Interviewer: The target is an HPr family phosphocarrier protein from Thermoactinomyces, possibly one domain of it: MKELRFQCKIPSRIPLEKMIQFVQKIDQFDSVILIQSQHTTINGRSLLGMCILATGLVNSQVTLLISGPDAQMVFEQMKDLLFEKAG

The starting binder is an antibody Fv, numbered sequentially along each chain: VH: EVQLVESGGGVVQPGGSLRLSCVASGFTFSDHNMNWVRQAPGKGLEWVAFVSRFLGTKYYAESVRGRFTISRDDSKNTVFLQMDSLRPEDTAIYYCAKMSVPPSYSEPPESAFHWGQGTLVTVSS VL: QSALTQPASVSGSPGQSITISCTGTSSDLGKYTPVSWYRQHPGEAPKAIIFDDSKRPSGISNRFSGSKFGNTASLTISGLQAEDEADYYCAAKTFKPPWLFGGGTKVTVL

Co-folded model of the target and the binder:
């Protein structure tokens, strides 16, 4: 079981279409994907969760936690889709 | 006991259609991605189609794209393969397979990567 | 879609160790690409013997070991026995398509 942690920043605006694409693109993978802030943990497979992220966590520094057998591949495919480098 | 039972194979002419079914038991079907894999007589394994457990996202081998449709019905523990516009090259044993396990498995048994016994599809005139 | 390259056959005597290679491009079988191995006896469905490059499902003999270096995955069978005579396939979990198979290797026990 592989576990990856990556610090990143939520963009100031995330269109609904991008959130849908994110959820659809990760759907083939087996890893758990969580986006963690100081107060909230968002399930990256949940469109509702992504909507919460897009309304409540814009511009926030977050930790992307990916754990599972294909975690590294998920990271490589997803890292730049919705997230910016932290600082 | 984990089981995957394929059915619906048979002999058809080129251009014909068949619908394969795979009924699952002995595990929580809705937790698993499902695959179809085929093996032509005397040949190796070829991945054919995949359907995800969460959103039902579908992927196909290029050789079957536009002709085959995978689907699942979690209420019936069943995965399907609709095969249209069949060609002689589609002649094979078709296996239904679990090729991965959810991350919650810590020490999966060999049965967690289960393949059915297959159903034979023959496409000839 | 790309096939992974395996030798067509490998043979060994009882008690010996043999190794089967599985090579792909960096996009088909790279550092982060999980690789599984399947054994198929004649007339039977394939059976998983290695997953996640090197892990064995419980119930699979520790005579089977998997490794990966560069773009090549390897299956090693130690203490070769007559029952190991079968076809062996590697499978890589890729992104679109989700899986690619190698061409298969026939193992013969002399």
């Amino acid at each position: 079981m592989k576990e990856l942690r990556f610090q990143c920043k939520i963009p100031s605006r995330i269109p609904l279409e991008k959130m849908i694409q994110f959820v659809q693109k990760i759907d083939q993978f087996d890893s758990v994907i969580l986006i963690q802030s100081q107060h909230t943990t968002i399930n990256g497979r949940s469109l509702l969760g992504m909507c919460i992220l897009a309304t409540g966590l814009v511009n926030s520094q977050v930790t992307l936690l990916i754990s599972g057998p294909d975690a590294q591949m998920v990271f490589e495919q997803m890292k730049d889709l919705l997230f910016e480098k932290a600082g | 006991e984990v089981q995957l039972v394929e059915s619906g194979g048979g002999v058809v002419q080129p251009g014909g259609s068949l619908r394969l079914s795979c009924v699952a038991s002995g595990f929580t079907f809705s937790d698993h991605n499902m695959n179809w894999v085929r093996q032509a007589p005397g040949k190796g394994l070829e991945w054919v189609a995949f359907v995800s457990r969460f959103l039902g996202t579908k992927y196909y081998a290029e050789s079957v794209r536009g002709r085959f449709t995978i689907s699942r019905d979690d209420s019936k523990n069943t995965v399907f393969l609709q095969m249209d516009s069949l060609r002689p090259e589609d002649t094979a044993i078709y296996y239904c397979a679990k090729m991965s396990v959810p991350p919650s498995y810590s020490e999966p048994p060999e049965s967690a990567f289960h393949w059915g016994q297959g159903t034979l599809v023959t496409v000839s005139s | 879609q790309s096939a992974l390259t395996q030798p067509a056959s490998v043979s060994g005597s009882p008690g010996q160790s043999i190794t089967i290679s599985c090579t792909g491009t960096s996009s088909d079988l790279g550092k982060y690409t999980p690789v599984s191995w399947y054994r198929q006896h004649p007339g039977e469905a394939p059976k998983a013997i290695i997953f996640d490059d090197s892990k064995r499902p419980s119930g699979i003999s520790n005579r089977f070991s998997g490794s990966k270096f560069g773009n090549t995955a390897s299956l090693t069978i130690s203490g070769l026995q007559a029952e190991d005579e079968a076809d062996y396939y590697c499978a890589a979990k890729t992104f679109k398509p989700p899986w690619l198979f190698g061409g298969g290797t026939k193992v013969t026990v002399l």

How does it sit?

Designer: The structures and outcomes here all come from computation, with nothing measured. Heavy CDR-H2 lies against target D27 and Q28, at the end of a helix, and reaches target R45. In the loop after that helix, target D30 takes hydrogen bonds from heavy N33 and S100 and salt bridges from heavy R53 and light K93. That lysine also pairs with target D70, while light CDR-L1 rests on target D70, Q72 and M73.

Interviewer: What does light P97I do?

Designer: Predicted affinity rises. The proline, in CDR-L3, has no steady target contact, and isoleucine only grazes target Q28. Elsewhere, light T94 gains a backbone hydrogen bond to Q28 and light Y32 meets target M73 and E76, though heavy L55 and light F95 lose some packing. Removing the proline may let the loop settle differently. This variant becomes the current lead.

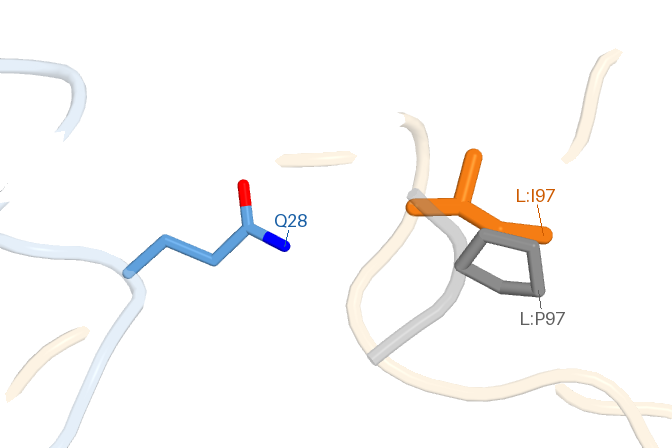
Light P97I beside target Q28, with the old side chain gray, the new one orange and target residues blue. The close-ups each come from a single predicted structure, whose polar contacts are dashed; the text counts only contacts that most of the models share.

Interviewer: And heavy S104Y, in CDR-H3?

Designer: The modelled interaction is essentially unchanged. Neither serine nor tyrosine holds a contact with the target, so the added ring seems to have nothing to work with. Some light-chain packing shifts, and the swap is not kept.

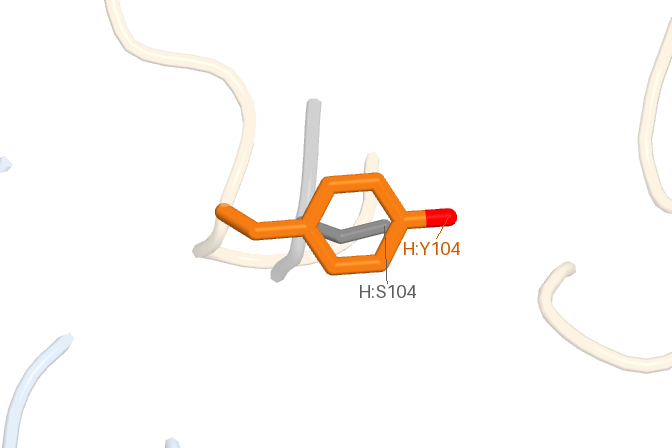
Heavy S104Y, with no target residue near enough to be drawn.

Interviewer: What about heavy S100D + light P98L?

Designer: This is expected to be a much weaker binder, and it cannot be placed reliably on the target. In the current lead, heavy S100 brushes target D30 and light P98 rests against target Q28. Aspartate could repel D30, and leucine could reshape CDR-L3, but the pair doesn't separate those possibilities. Both are dropped.

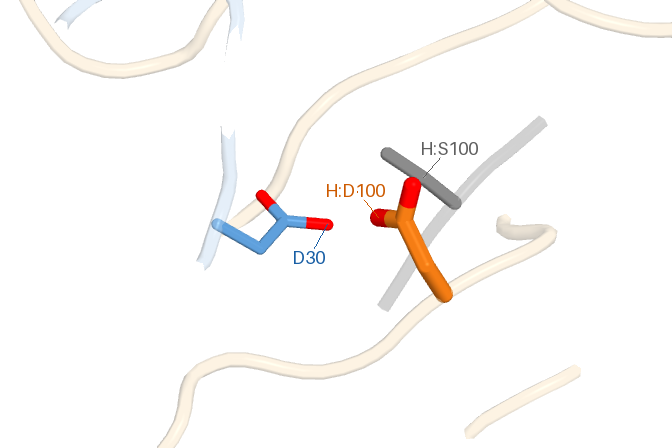
The heavy S100D swap with target D30.

Interviewer: How does light T33S fare?

Designer: The predicted effect is positive. This CDR-L1 residue only skims target M73, before and after. Around it, heavy P103 gains target G68, light D52 gains P69 and light F95 gains M73, while other contacts go, including light T94's hydrogen bond. Losing a methyl group may let the chains seat differently, though the local contact doesn't explain the gain. It joins the current lead.

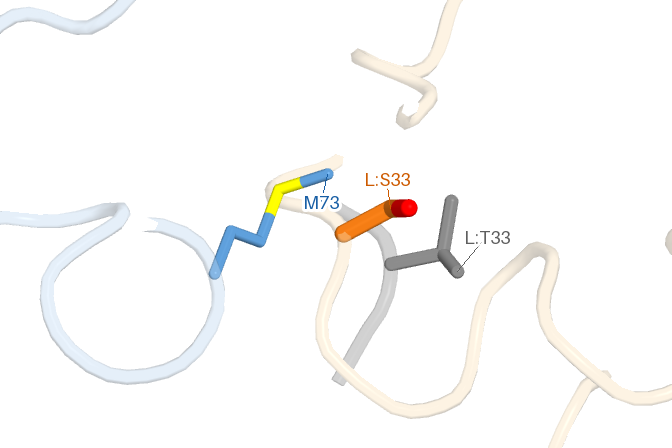
Light T33S next to target M73.

Interviewer: What happens with heavy S52N + heavy F54V?

Designer: Predicted affinity falls sharply. In CDR-H2, heavy S52 hydrogen-bonds to target D27, and the asparagine bonds to that residue's backbone. Heavy F54 lies against target R45, whereas valine loses that contact and just brushes D27. An aromatic face suits arginine's flat charged group, so its loss is a plausible cost, but the asparagine may contribute too. Neither stays.

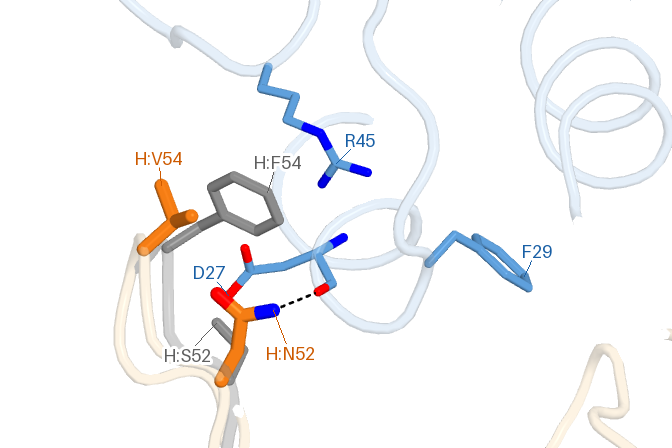
Heavy S52N + F54V with target D27, F29 and R45.

Interviewer: And heavy S100I?

Designer: The modelled interaction gets weaker. The serine hydroxyl bonds to target D30, while isoleucine has no polar group to offer and finds no lasting contact. Heavy P103 also loses D30. That carboxylate appears to prefer a small donor here, so serine stays.

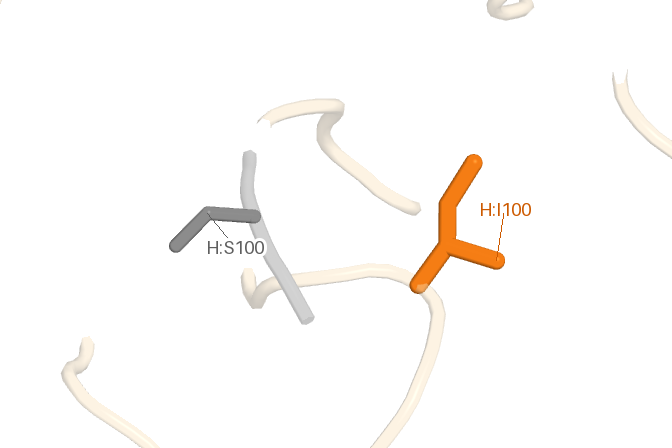
Heavy S100I, with the old binder laid onto the new pose and no target residue close enough to draw.

Interviewer: What comes of heavy L55K + light F95W?

Designer: Predicted affinity holds about level. Lysine forms a salt bridge with target D27 in place of leucine's packing and backbone hydrogen bond, but heavy S52 and T57 lose hydrogen bonds to D27. Tryptophan keeps phenylalanine's contacts with target M73 and E76 and adds Q77. Gains and losses may cancel, and the current lead stands.

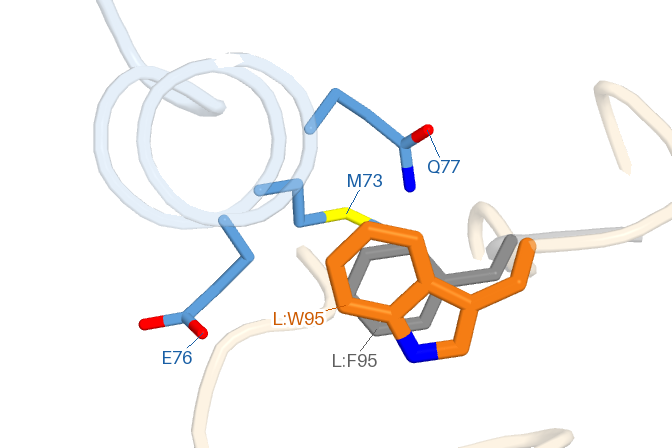
The light F95W swap with target M73, E76 and Q77.

Interviewer: What does heavy R53L do?

Designer: The predicted effect is neutral. The arginine's salt bridge to target D30 disappears, and leucine makes no steady contact. Perhaps D30 is well enough served by its other partners that this bridge adds little. The swap isn't carried forward.

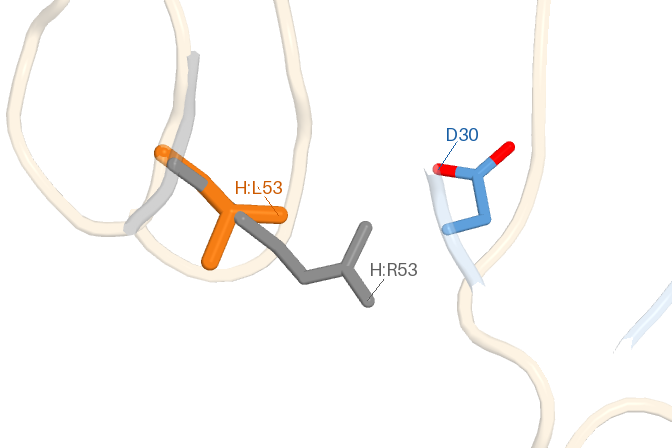
Heavy R53L near target D30.

Interviewer: And light T94V?

Designer: It is expected to bind about as well as the current lead. Threonine and valine have similar shapes, and each sits at the fringe of target Q28, F29 and M73. The hydroxyl seems to matter little, and threonine remains.

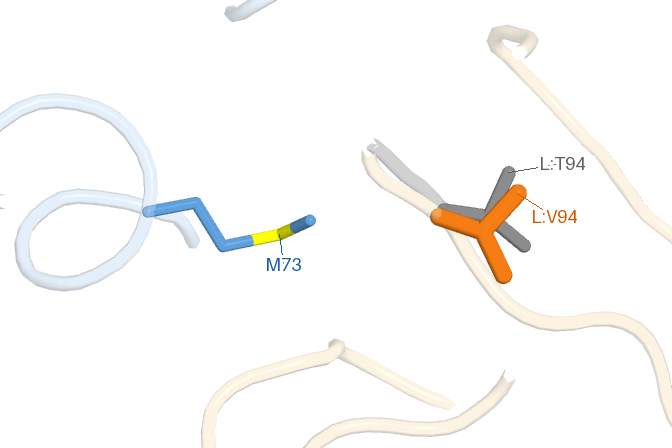
Light T94V beside target M73.

Interviewer: How about heavy L55H + light S33A?

Designer: The modelled interaction gets stronger. Histidine keeps leucine's packing and backbone hydrogen bond with target D27, adds a side-chain bond to it, and reaches target R45, lying against it and bonding to its backbone. Alanine rests properly on target M73, which serine only skims. Heavy F54, T57 and Y59 gain contacts along the helix carrying D27. A polar ring suits that charged patch and a methyl group suits methionine, but neither swap can take the credit alone. Both enter the current lead.

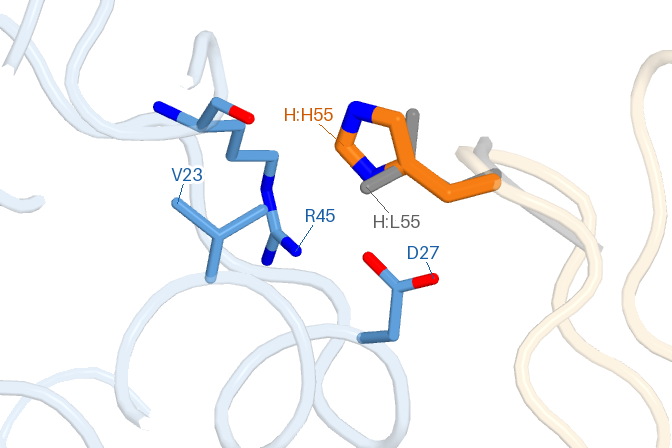
The heavy L55H swap with target V23, D27 and R45.

Interviewer: What about heavy N33Y, in CDR-H1?

Designer: The predicted effect is strongly negative, and no dependable binding arrangement emerges. The asparagine hydrogen-bonds to target D30. Tyrosine can donate a bond too, but it is much longer and bulkier, and probably cannot fit among the residues surrounding D30. Asparagine is retained.

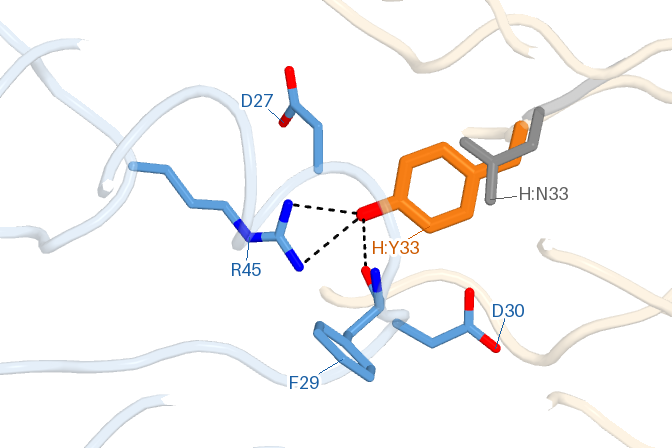
Heavy N33Y with target D27, F29, D30 and R45.

Interviewer: And light I97T?

Designer: Predicted affinity hardly moves. Threonine grazes target Q28 just as isoleucine does, with small packing losses at heavy F54 and P103. This fits the idea that the earlier gain comes from replacing proline rather than from a hydrophobic contact, though both replacements are branched near the backbone, which could also matter. Isoleucine stays.

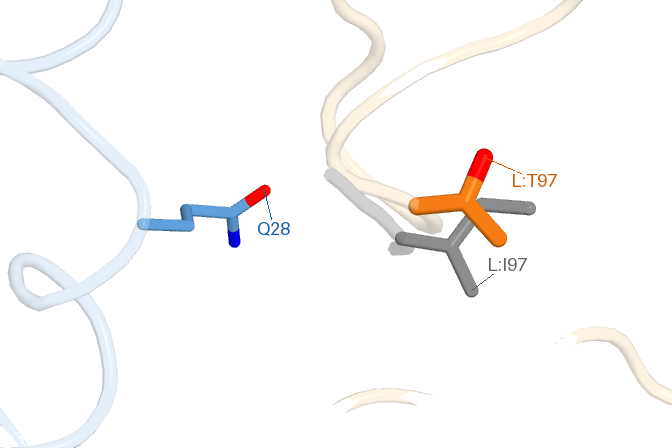
Light I97T beside target Q28.

Interviewer: How does light K93Y turn out?

Designer: It is expected to be a far weaker binder, and its position on the target becomes uncertain. The lysine, in CDR-L3, bridges target D30 and D70 and lies against M73. Tyrosine removes the positive charge between those acids and brings a rigid ring, and either could be costly. The current lead keeps lysine.

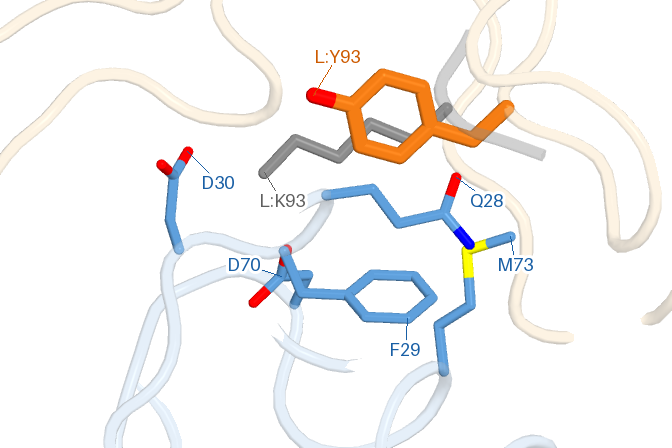
Light K93Y with target Q28, F29, D30, D70 and M73.

Interviewer: What does heavy S52A do?

Designer: The modelled interaction stays much the same. Alanine gives up serine's hydrogen bonds to target D27 but still sits against it. Heavy H55 loses its side-chain bond to D27, while the backbone of heavy G56 gains one. The loop seems able to rearrange its donors around that aspartate when this residue is small. The swap is not adopted.

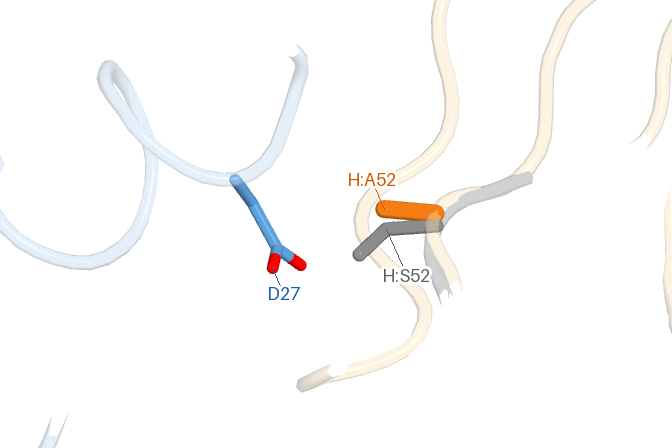
Heavy S52A against target D27.

Interviewer: And heavy S100I on the current lead, which now has heavy H55 and light A33?

Designer: Predicted affinity falls again. The hydrogen bond to target D30 goes, and heavy F54 and H55 lose contacts around target D27 and R45. New ones, such as heavy V101 on target P69, apparently don't compensate. The same result in both backgrounds supports keeping serine.

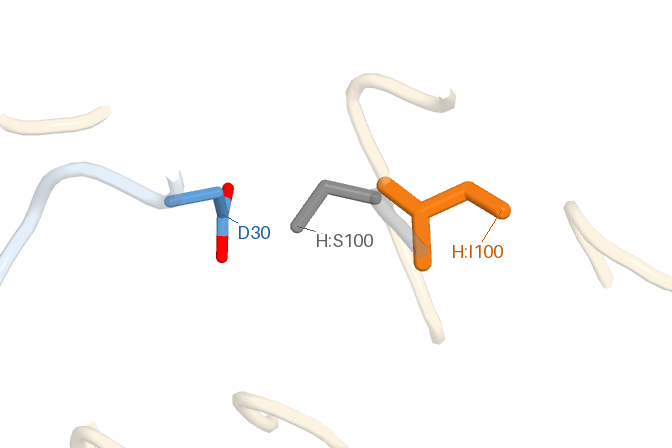
Heavy S100I near target D30.

Interviewer: What about light P98I?

Designer: The modelled interaction gets much weaker. The proline rests on target Q28, and isoleucine loses that contact. Heavy S52, F54 and H55 also lose contacts with neighbouring target D27. Proline may both fit Q28 and hold CDR-L3 in shape, which would also be consistent with the earlier variant containing light P98L. Proline stays.

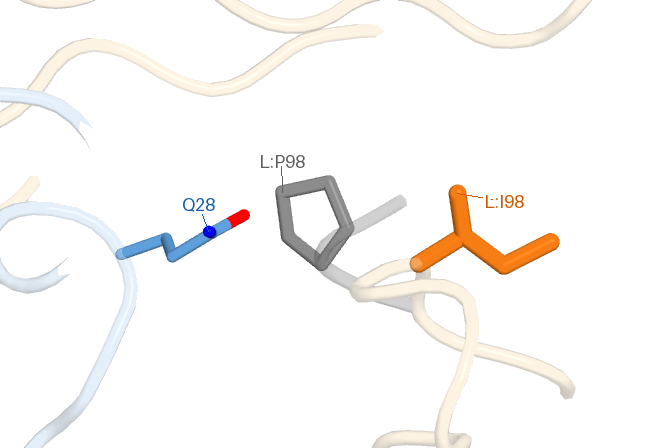
Light P98I beside target Q28.

Interviewer: Which design comes out best overall?

Designer: The one carrying heavy L55H + light T33A + light P97I, with the alanine reached by way of serine. It is expected to be a much stronger binder than the start, and its interface is modelled with confidence.

Its sequence is: VH: EVQLVESGGGVVQPGGSLRLSCVASGFTFSDHNMNWVRQAPGKGLEWVAFVSRFHGTKYYAESVRGRFTISRDDSKNTVFLQMDSLRPEDTAIYYCAKMSVPPSYSEPPESAFHWGQGTLVTVSS VL: QSALTQPASVSGSPGQSITISCTGTSSDLGKYAPVSWYRQHPGEAPKAIIFDDSKRPSGISNRFSGSKFGNTASLTISGLQAEDEADYYCAAKTFKIPWLFGGGTKVTVL

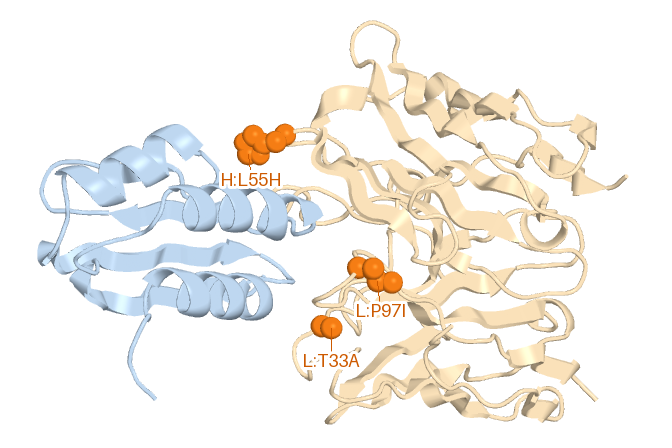
The whole final complex, with the target pale blue, the binder pale orange and side chains that differ from the start as orange spheres.

Interviewer: So what does this target want from a binder?

Designer: The predictions favor compact hydrogen-bond donors around target D30, namely heavy N33 and S100, and a positive charge at light K93 between target D30 and D70. The salt bridge from heavy R53 appears dispensable. At target Q28 they favor light P98, while the preceding position does better with isoleucine or threonine than with proline.

Around target D27 and R45, they favor a small residue at heavy 52, with aromatic F54 and polar H55, although the evidence for those rings comes from paired swaps. Beside target M73, they favor a small side chain at light 33, serine or alanine.

The changes to avoid are tyrosine at heavy 33 or light 93, a hydrophobic replacement for heavy S100 and probably an acidic one, and loss of light P98. Changes at the fringe, such as heavy 104 or light 94, bring no predicted benefit in these variants.